Client: The target is a phage tail terminator family protein from Clostridiaceae: MVNKIISGISNALYNEFGEGYEIYTQQIEQGLQQPCFLIASLSPSYSLFRDKRYRFQDTIAVQYFPLQVGDYIELNQILYRLFSCLEYITVDGDLIRGANMQGEQTDNILTFKIDFDLFLYDFTKETGMEELEQKTNIME

The starting nanobody, numbered sequentially along its chain, is: EVQLVESGGGLVQAGGSLRLSCAASGSISSALKMGWYRQAPGKQRVVVASITRSDKTRYSNSVKGRFTISRDNAKNTVYLQMNSLKPEDTAVYYCWLKFEPIGRYWGQGTQVTVSS

Co-folded model of the target and the binder:
Amino acid sequence: MVNKIISGISNALYNEFGEGYEIYTQQIEQGLQQPCFLIASLSPSYSLFRDKRYRFQDTIAVQYFPLQVGDYIELNQILYRLFSCLEYITVDGDLIRGANMQGEQTDNILTFKIDFDLFLYDFTKETGMEELEQKTNIME
Amino acid sequence: EVQLVESGGGLVQAGGSLRLSCAASGSISSALKMGWYRQAPGKQRVVVASITRSDKTRYSNSVKGRFTISRDNAKNTVYLQMNSLKPEDTAVYYCWLKFEPIGRYWGQGTQVTVSS
Repeated sequence: MVNKIISGISNALYNEFGEGYEIYTQQIEQGLQQPCFLIASLSPSYSLFRDKRYRFQDTIAVQYFPLQVGDYIELNQILYRLFSCLEYITVDGDLIRGANMQGEQTDNILTFKIDFDLFLYDFTKETGMEELEQKTNIME
Repeated sequence: EVQLVESGGGLVQAGGSLRLSCAASGSISSALKMGWYRQAPGKQRVVVASITRSDKTRYSNSVKGRFTISRDNAKNTVYLQMNSLKPEDTAVYYCWLKFEPIGRYWGQGTQVTVSS
């Protein structure tokens, strides 16, 4: 799920800002080309809700690194466009909605945060089932 | 799934020229961006040049005016024409391309050595 959300965000950013803005999912210390965005998953979690329904929650950060330093007006304009284009993203052909969108400017970097809170039917990681199988084998 | 193969590297005297080629195993017409990085011994890869699907180019300050990136979609090939080469240009040159806003395909690299 995390990678699908990051991909959806990257597609939304590309559609809104175009070719002039590079998009990264990890910092390459000497390789960043500005202006650019950096997308990070901050707190992914899965929890069982009921009857094989899982709740997936994550906060995604999008950092904007401007080419021109000290342009407070540009950062506010970028923030407004981020609110507009990232509330809904496409994942597997479906629109999903984010919540709790927030922006912060620190040291000429804009940090945008958005929460995703989704219910899923299938959980593909079954670590708990493997543990139960091992306990059963031990009792024999 | 797309393989990139660089060629055209070698040893050249300062002030000389080389043309690097990057042949893709599939179509590059839908690529969003493609370009070249280089890596000098003991250093991280750094940007050299890039070209977008709309043919907009960017160059690092160290190569601007000396290097030219281009592409030929019919041949699925990206080029880097390197003129007025300096010893500081000695590196392994890597071709890359991307079909989506994130993720890159990389070539194996080709060595360029510029002697004084």

Consultant: Every structure and outcome here is a computed prediction rather than a measurement.

Client: How would L to P at position 32 and I to L at position 102 change engagement with the target?

Consultant: They greatly weaken predicted engagement, so the starting design remains the parent. Its L32, in CDR1, rests against target Y14, while I102, in CDR3, touches target S10, I23 and T25. The mutant has no reliable pose. Proline restricts the backbone and leucine branches differently from isoleucine, so either might spoil the fit.

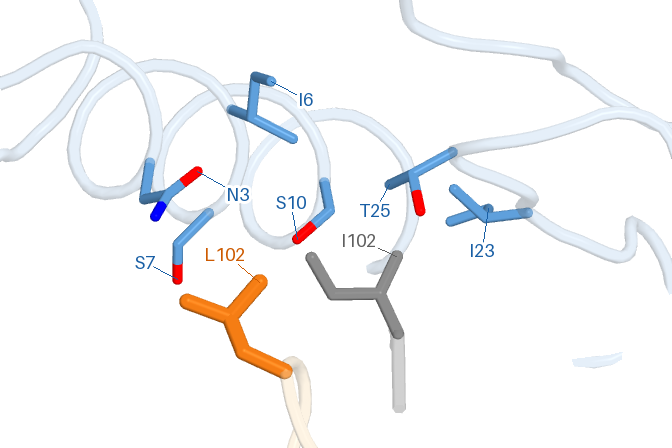
I to L at position 102, overlaid on the parent's pose, with the old side chain gray, the new orange, and target residues including S10, I23 and T25 blue. Each close-up shows one of several predicted models, with close polar atoms joined by dashes; the description keeps to bonds found in a majority of the models.

Client: With L to I at position 32 and P to V at position 101, would binding remain the same?

Consultant: No, predicted binding drops sharply, with no dependable placement. The parent's L32 and CDR3 residue P101 both meet target helix residue Y14, and P101 also touches target S10. Both replacements are nonpolar, suggesting that shape or loop rigidity matters here.

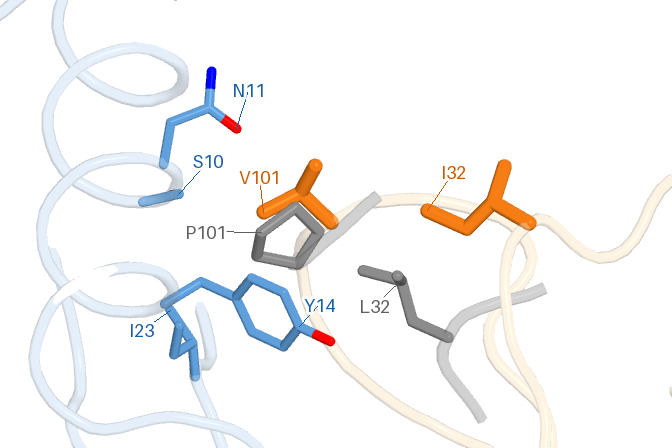
The swaps to I32 and V101, near target S10 and Y14.

Client: Does binding get worse or better with S to K at position 54 and P to L at position 101?

Consultant: Much worse, the prediction says, and the pose is unresolved. In CDR2, the parent's S54 hydrogen-bonds to target E19 through both backbone and side chain. Lysine complements that glutamate's charge but may be too long, while leucine may loosen CDR3.

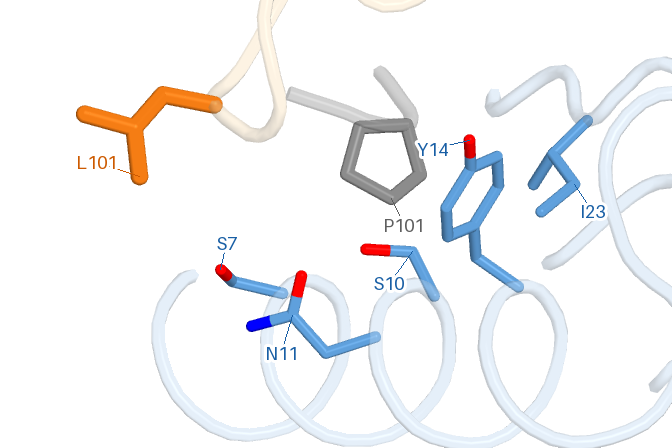
P to L at position 101, overlaid on the parent's pose near target S10 and Y14.

Client: Up, down or flat: what do S to D at position 54, I to L at position 102 and R to F at position 104 do to binding?

Consultant: Far down, as modelled, without a trustworthy pose. The parent's R104, in CDR3, forms a salt bridge with target E22, which phenylalanine cannot do. Aspartate might also repel target E19.

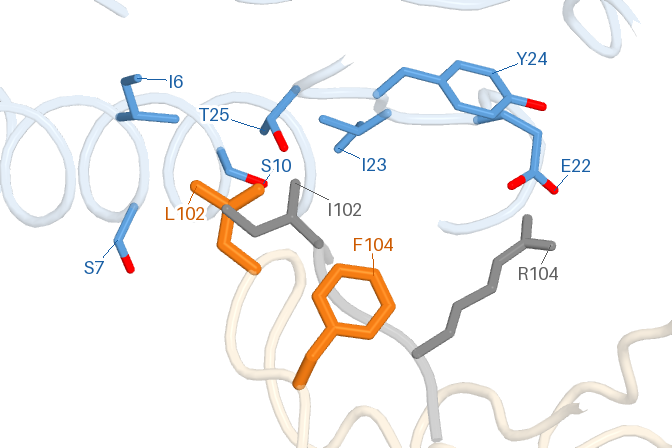
The swaps to L102 and F104, near target E22, I23 and T25.

Client: Do S to M at position 54, P to R at position 101 and R to F at position 104 make the binder less effective?

Consultant: Yes, far less in the prediction, which finds no convincing placement. The mutant gives up the hydroxyl facing target E19, the ring against Y14 and the charge paired with E22. Any of these losses could contribute.

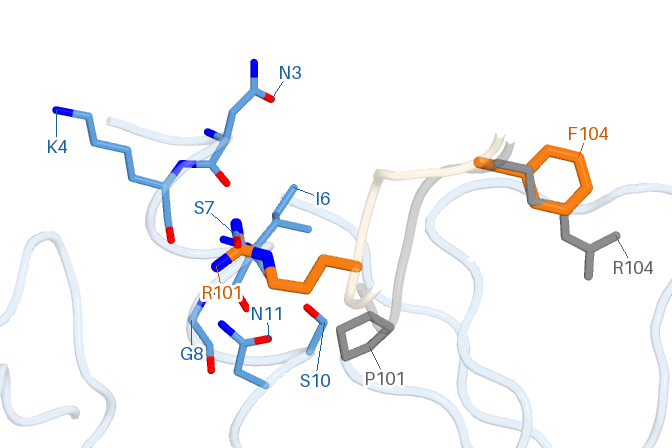
The swaps to R101 and F104, overlaid on the parent's pose near target S7, S10 and N11.

Client: I need a binder at least as good as the parent. Do K to P at position 33 and S to I at position 54 clear that bar?

Consultant: No, predicted binding falls far short, and the pose is uncertain. The parent's K33, in CDR1, forms a salt bridge with target E22. Both swaps put nonpolar side chains where polar ones meet the target's glutamates, plausibly a poor match.

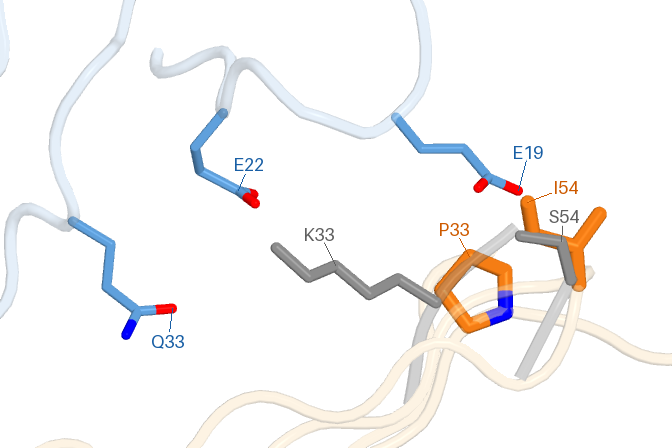
The swaps to P33 and I54, overlaid on the parent's pose near target E19 and E22.

Client: How would K to R at position 33 and D to G at position 55 change engagement?

Consultant: They greatly strengthen predicted engagement, and this mutant becomes the parent. R33 keeps the salt bridge to target E22, lies against that residue and hydrogen-bonds to the target's E19 backbone. Elsewhere, binder S50 gains a hydrogen bond to target Q33, binder K98 gains one to the target's I23 backbone, and binder I102 reaches target I6.

Arginine's broader hydrogen-bonding group may help. Position 55, in CDR2, has no lasting contact either way, but glycine could ease the loop's shape or reduce repulsion from the acidic patch, so neither swap earns sole credit.

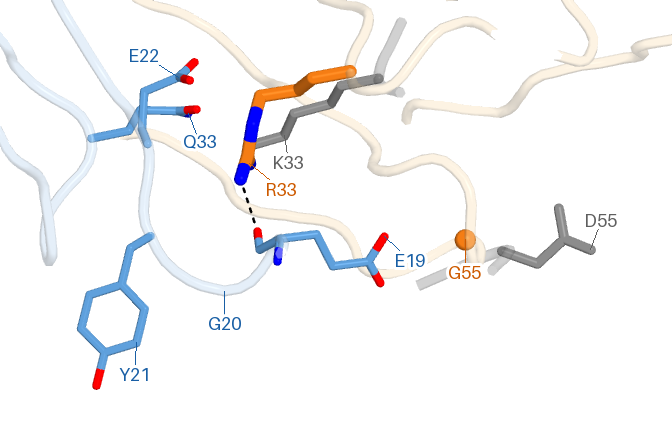
The swaps to R33 and G55, with target E19, E22 and Q33.

Client: If R to E at position 33 and T to Y at position 52 were the only differences, would binding stay the same?

Consultant: No, it is predicted to increase, and both swaps carry forward. In CDR2, T52 touches and hydrogen-bonds to target E19; the longer Y52 still touches E19 but hydrogen-bonds to target E22. E33 loses arginine's contacts and sits near that same negative E22, normally a liability. The pose shifts, and binder K98 loses its bond to target I23. Tyrosine's reach may outweigh these costs.

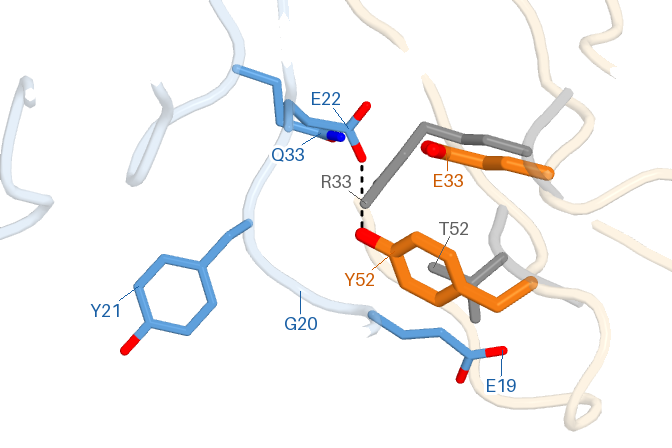
The swaps to E33 and Y52, near target E19 and E22.

Client: Is binding worse or better with F to Y at position 99, E to N at position 100 and G to D at position 103?

Consultant: Better, by prediction, making this the parent. None of these CDR3 positions holds a steady target contact before or after. Binder R104 does gain a hydrogen bond to the target's I23 backbone, so the swaps may act indirectly through loop shape.

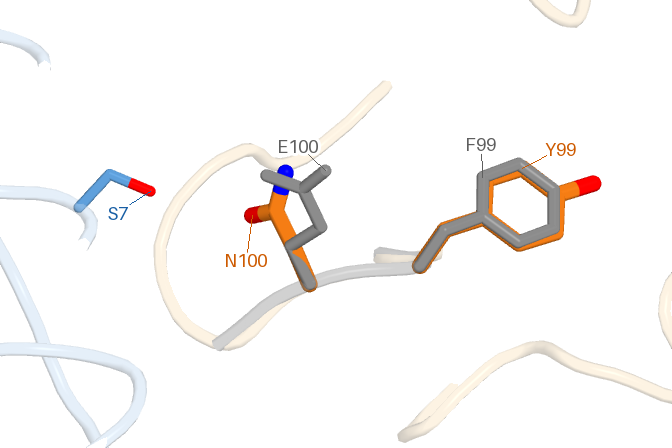
The swaps to Y99 and N100, with target S7.

Client: Up, down or flat for S to H at position 54 and P to V at position 101?

Consultant: Steeply down in predicted binding, with no credible pose. Histidine may not fit where the small serine bonds to target E19, and valine lacks the proline ring that sits against target S10 and Y14.

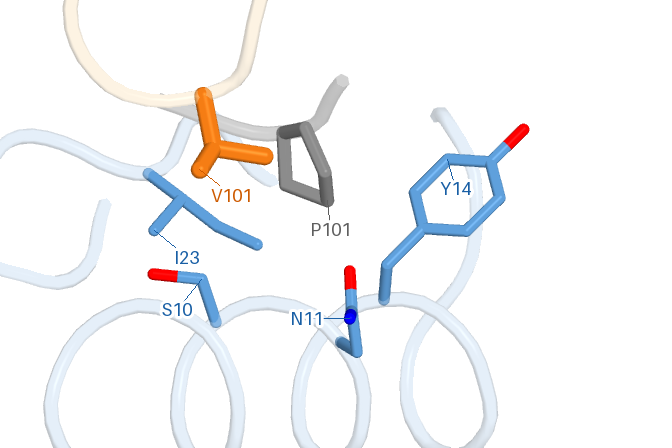
P to V at position 101, near target S10 and Y14.

Client: Do Y to D at position 52 and K to R at position 98 render the binder less effective?

Consultant: Yes, much less, as computed. D52 loses tyrosine's contacts with target E19 and E22. In CDR3, R98 trades lysine's salt bridge with target E22 for one with E19 and leans on target Y14. The pose shifts, and binder framework residue Y37 loses target Q30 and G31. Keeping a charge evidently need not preserve its partner.

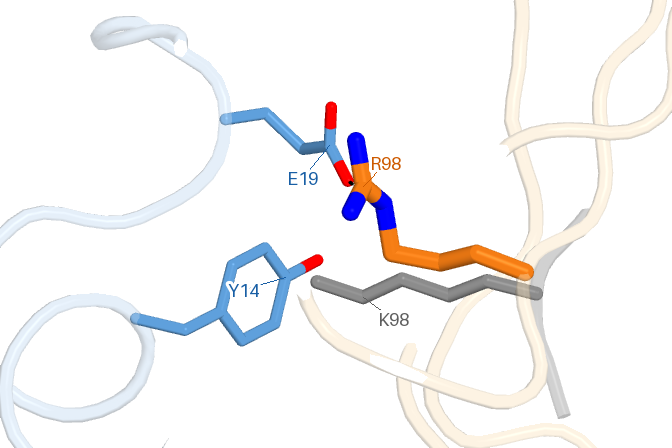
K to R at position 98, with the parent overlaid on the mutant's pose near target Y14 and E19.

Client: Does a mutant with R to H at position 53 and I to Y at position 102 at least match the parent?

Consultant: No, its predicted binding falls short. Position 53, in CDR2, only grazes target E19 either way. I102 spans target helix residue S10 and strand residues I23 and T25, whereas Y102 lies along the helix alone, at S7, S10 and N11. The ring may be too bulky for that junction. Binder R58 also loses its bond to target G20.

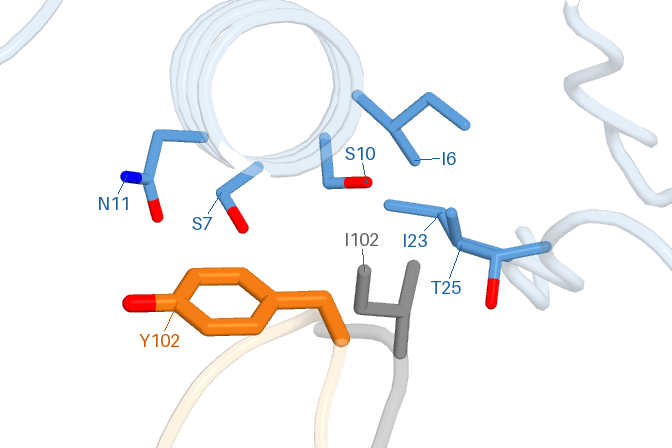
I to Y at position 102, near target S7, S10, N11, I23 and T25.

Client: How would R to H at position 58 and P to F at position 101 alter engagement?

Consultant: They weaken modelled engagement severely. In CDR2, H58 still touches target Q33 but loses arginine's hydrogen bonds to the target backbone at G20 and Q34, perhaps for lack of reach. F101 retains target S10 and Y14 and adds I23 and a backbone-mediated bond to T25, yet binder L32 loses target Y14 and binder I102 loses target S10. Local gains can accompany a poorer interface.

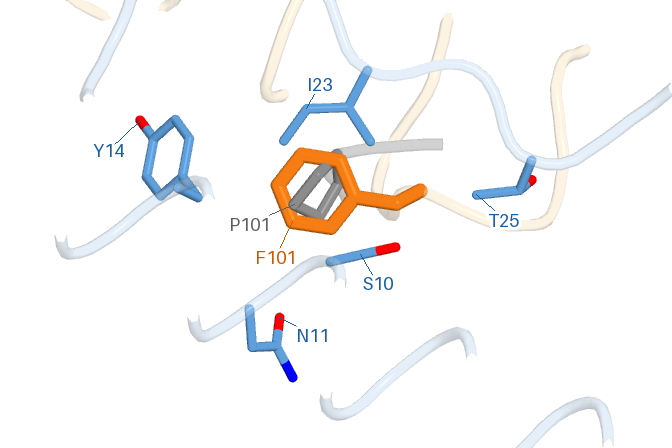
P to F at position 101, near target S10, Y14, I23 and T25.

Client: Would binding stay the same with E to R at position 33, Y to N at position 52 and R to N at position 58?

Consultant: No, it is expected to fall greatly, and no reliable pose emerges. Arginine should suit target E22, but the short asparagines may fail to replace binder Y52 at the glutamates and binder R58 at the target backbone.

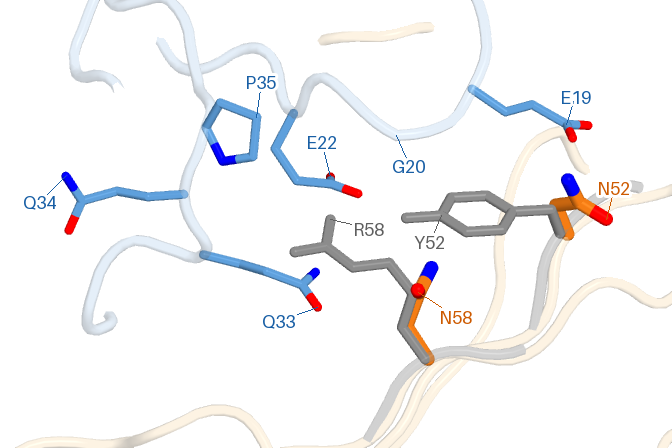
The swaps to N52 and N58, overlaid on the parent's pose near target E19, G20, E22 and Q34.

Client: Worse or better with E to K at position 33 and Y to S at position 52?

Consultant: Worse, according to the prediction. K33 replaces a like-charge encounter with a salt bridge to target E22 and bonds to the target's E19 backbone. S52 touches and hydrogen-bonds to E19, but tyrosine's bond to E22 goes, as does binder Q44's contact with target G31. The new contacts look favorable and do not readily explain the decline.

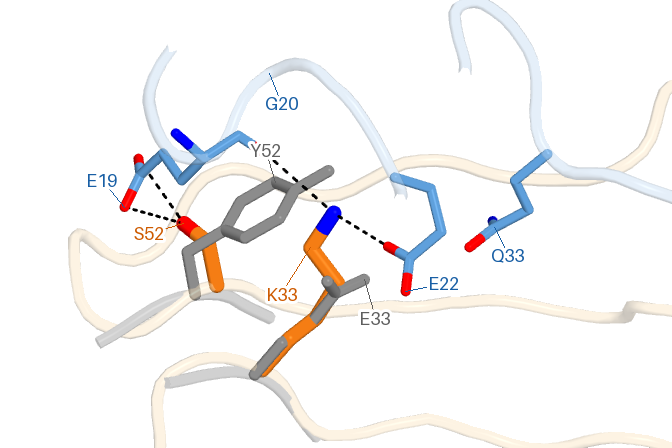
The swaps to K33 and S52, near target E19 and E22.

Client: Up, down or flat with Y to S at position 52 and R to K at position 53?

Consultant: Predicted binding goes far down. S52 again bonds to target E19 instead of E22, and K53, like arginine, only brushes E19. Binder framework residues Y37, Q44 and R45 lose packing against the target's Q30 and G31 loop. Both S52 mutants lose some framework contact, suggesting that tyrosine helps orient the binder, though neither isolates it.

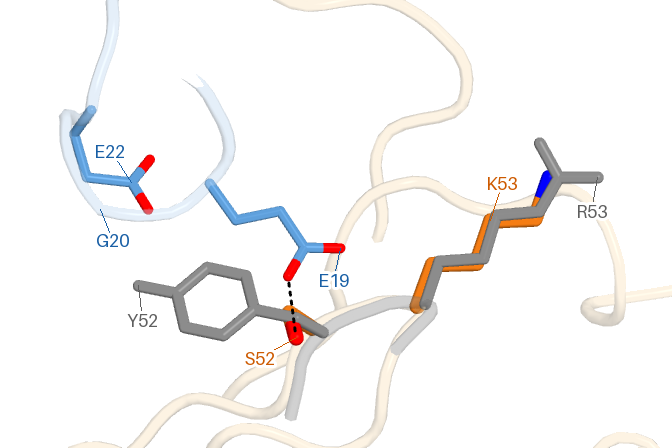
The swaps to S52 and K53, near target E19, G20 and E22.

Client: Do L to R at position 32 and S to N at position 54 make binding less effective?

Consultant: Yes, far less in the model, with no settled pose. Arginine brings charge to leucine's nonpolar contact with target Y14. Asparagine can hydrogen-bond, but perhaps not with serine's geometry at target E19.

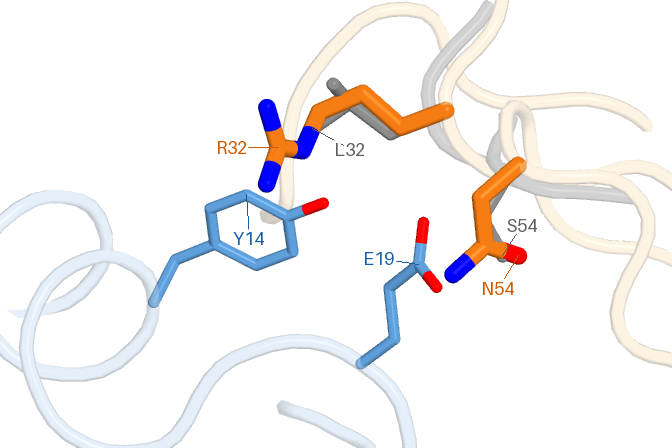
The swaps to R32 and N54, overlaid on the parent's pose near target Y14 and E19.

Client: Do S to D at position 50, S to Y at position 54 and R to N at position 58 clear the parent's bar?

Consultant: No, expected binding falls far below it, and placement is unreliable. All three CDR2 residues supply hydrogen bonds in the parent: S50 to target Q33, S54 to target E19, and R58 to target G20 and Q34. Added charge, extra bulk or shorter reach could each disrupt them.

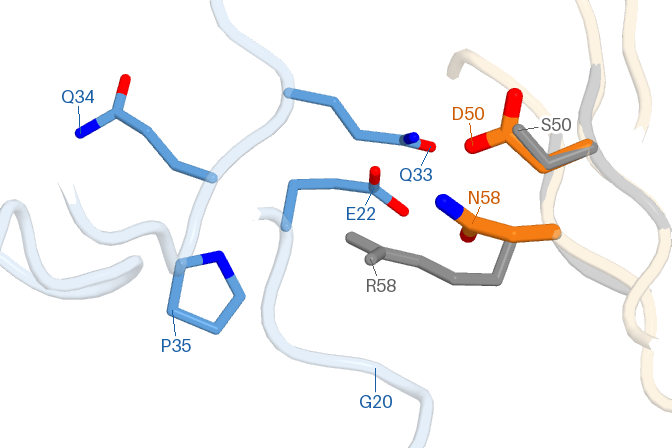
The swaps to D50 and N58, overlaid on the parent's pose near target G20, Q33 and Q34.

Client: Which design comes out best?

Consultant: The parent carrying E33, Y52, G55, Y99, N100 and D103. It has a confidently modelled interface and is predicted to bind far better than the start: EVQLVESGGGLVQAGGSLRLSCAASGSISSALEMGWYRQAPGKQRVVVASIYRSGKTRYSNSVKGRFTISRDNAKNTVYLQMNSLKPEDTAVYYCWLKYNPIDRYWGQGTQVTVSS

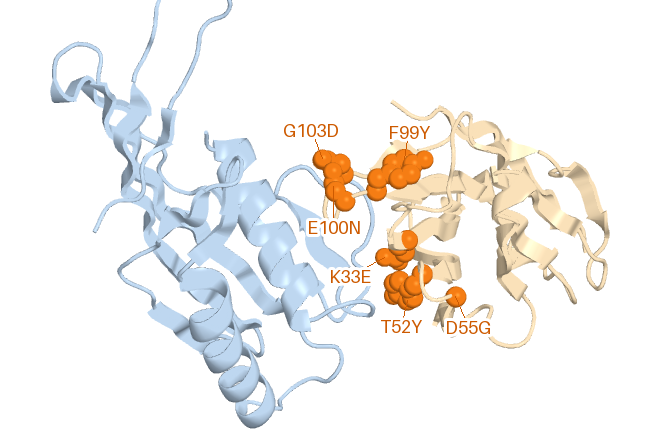
The whole final complex, with the target pale blue, the binder pale orange and side chains that differ from the start as orange spheres.

Client: What does this target want from a binder?

Consultant: The predictions favor hydrogen-bond donors and positive charges around target E19 and E22: a small S54, a long aromatic Y52, and K98 and R104 for salt bridges. Charge matching is not the whole story, since the best design carries E33 beside target E22.

Against the target's helix and neighboring strand, they favor nonpolar L32, P101 and I102. Along the target loop from Q30 to Q34, they favor S50's hydroxyl, R58's reach, and framework contacts from Y37, Q44, R45, V47 and W106.

They argue against enlarging binder position 54, shortening 52 or 58, or replacing L32, P101 or I102, even conservatively. Because every mutant combines swaps, each of these preferences remains an inference.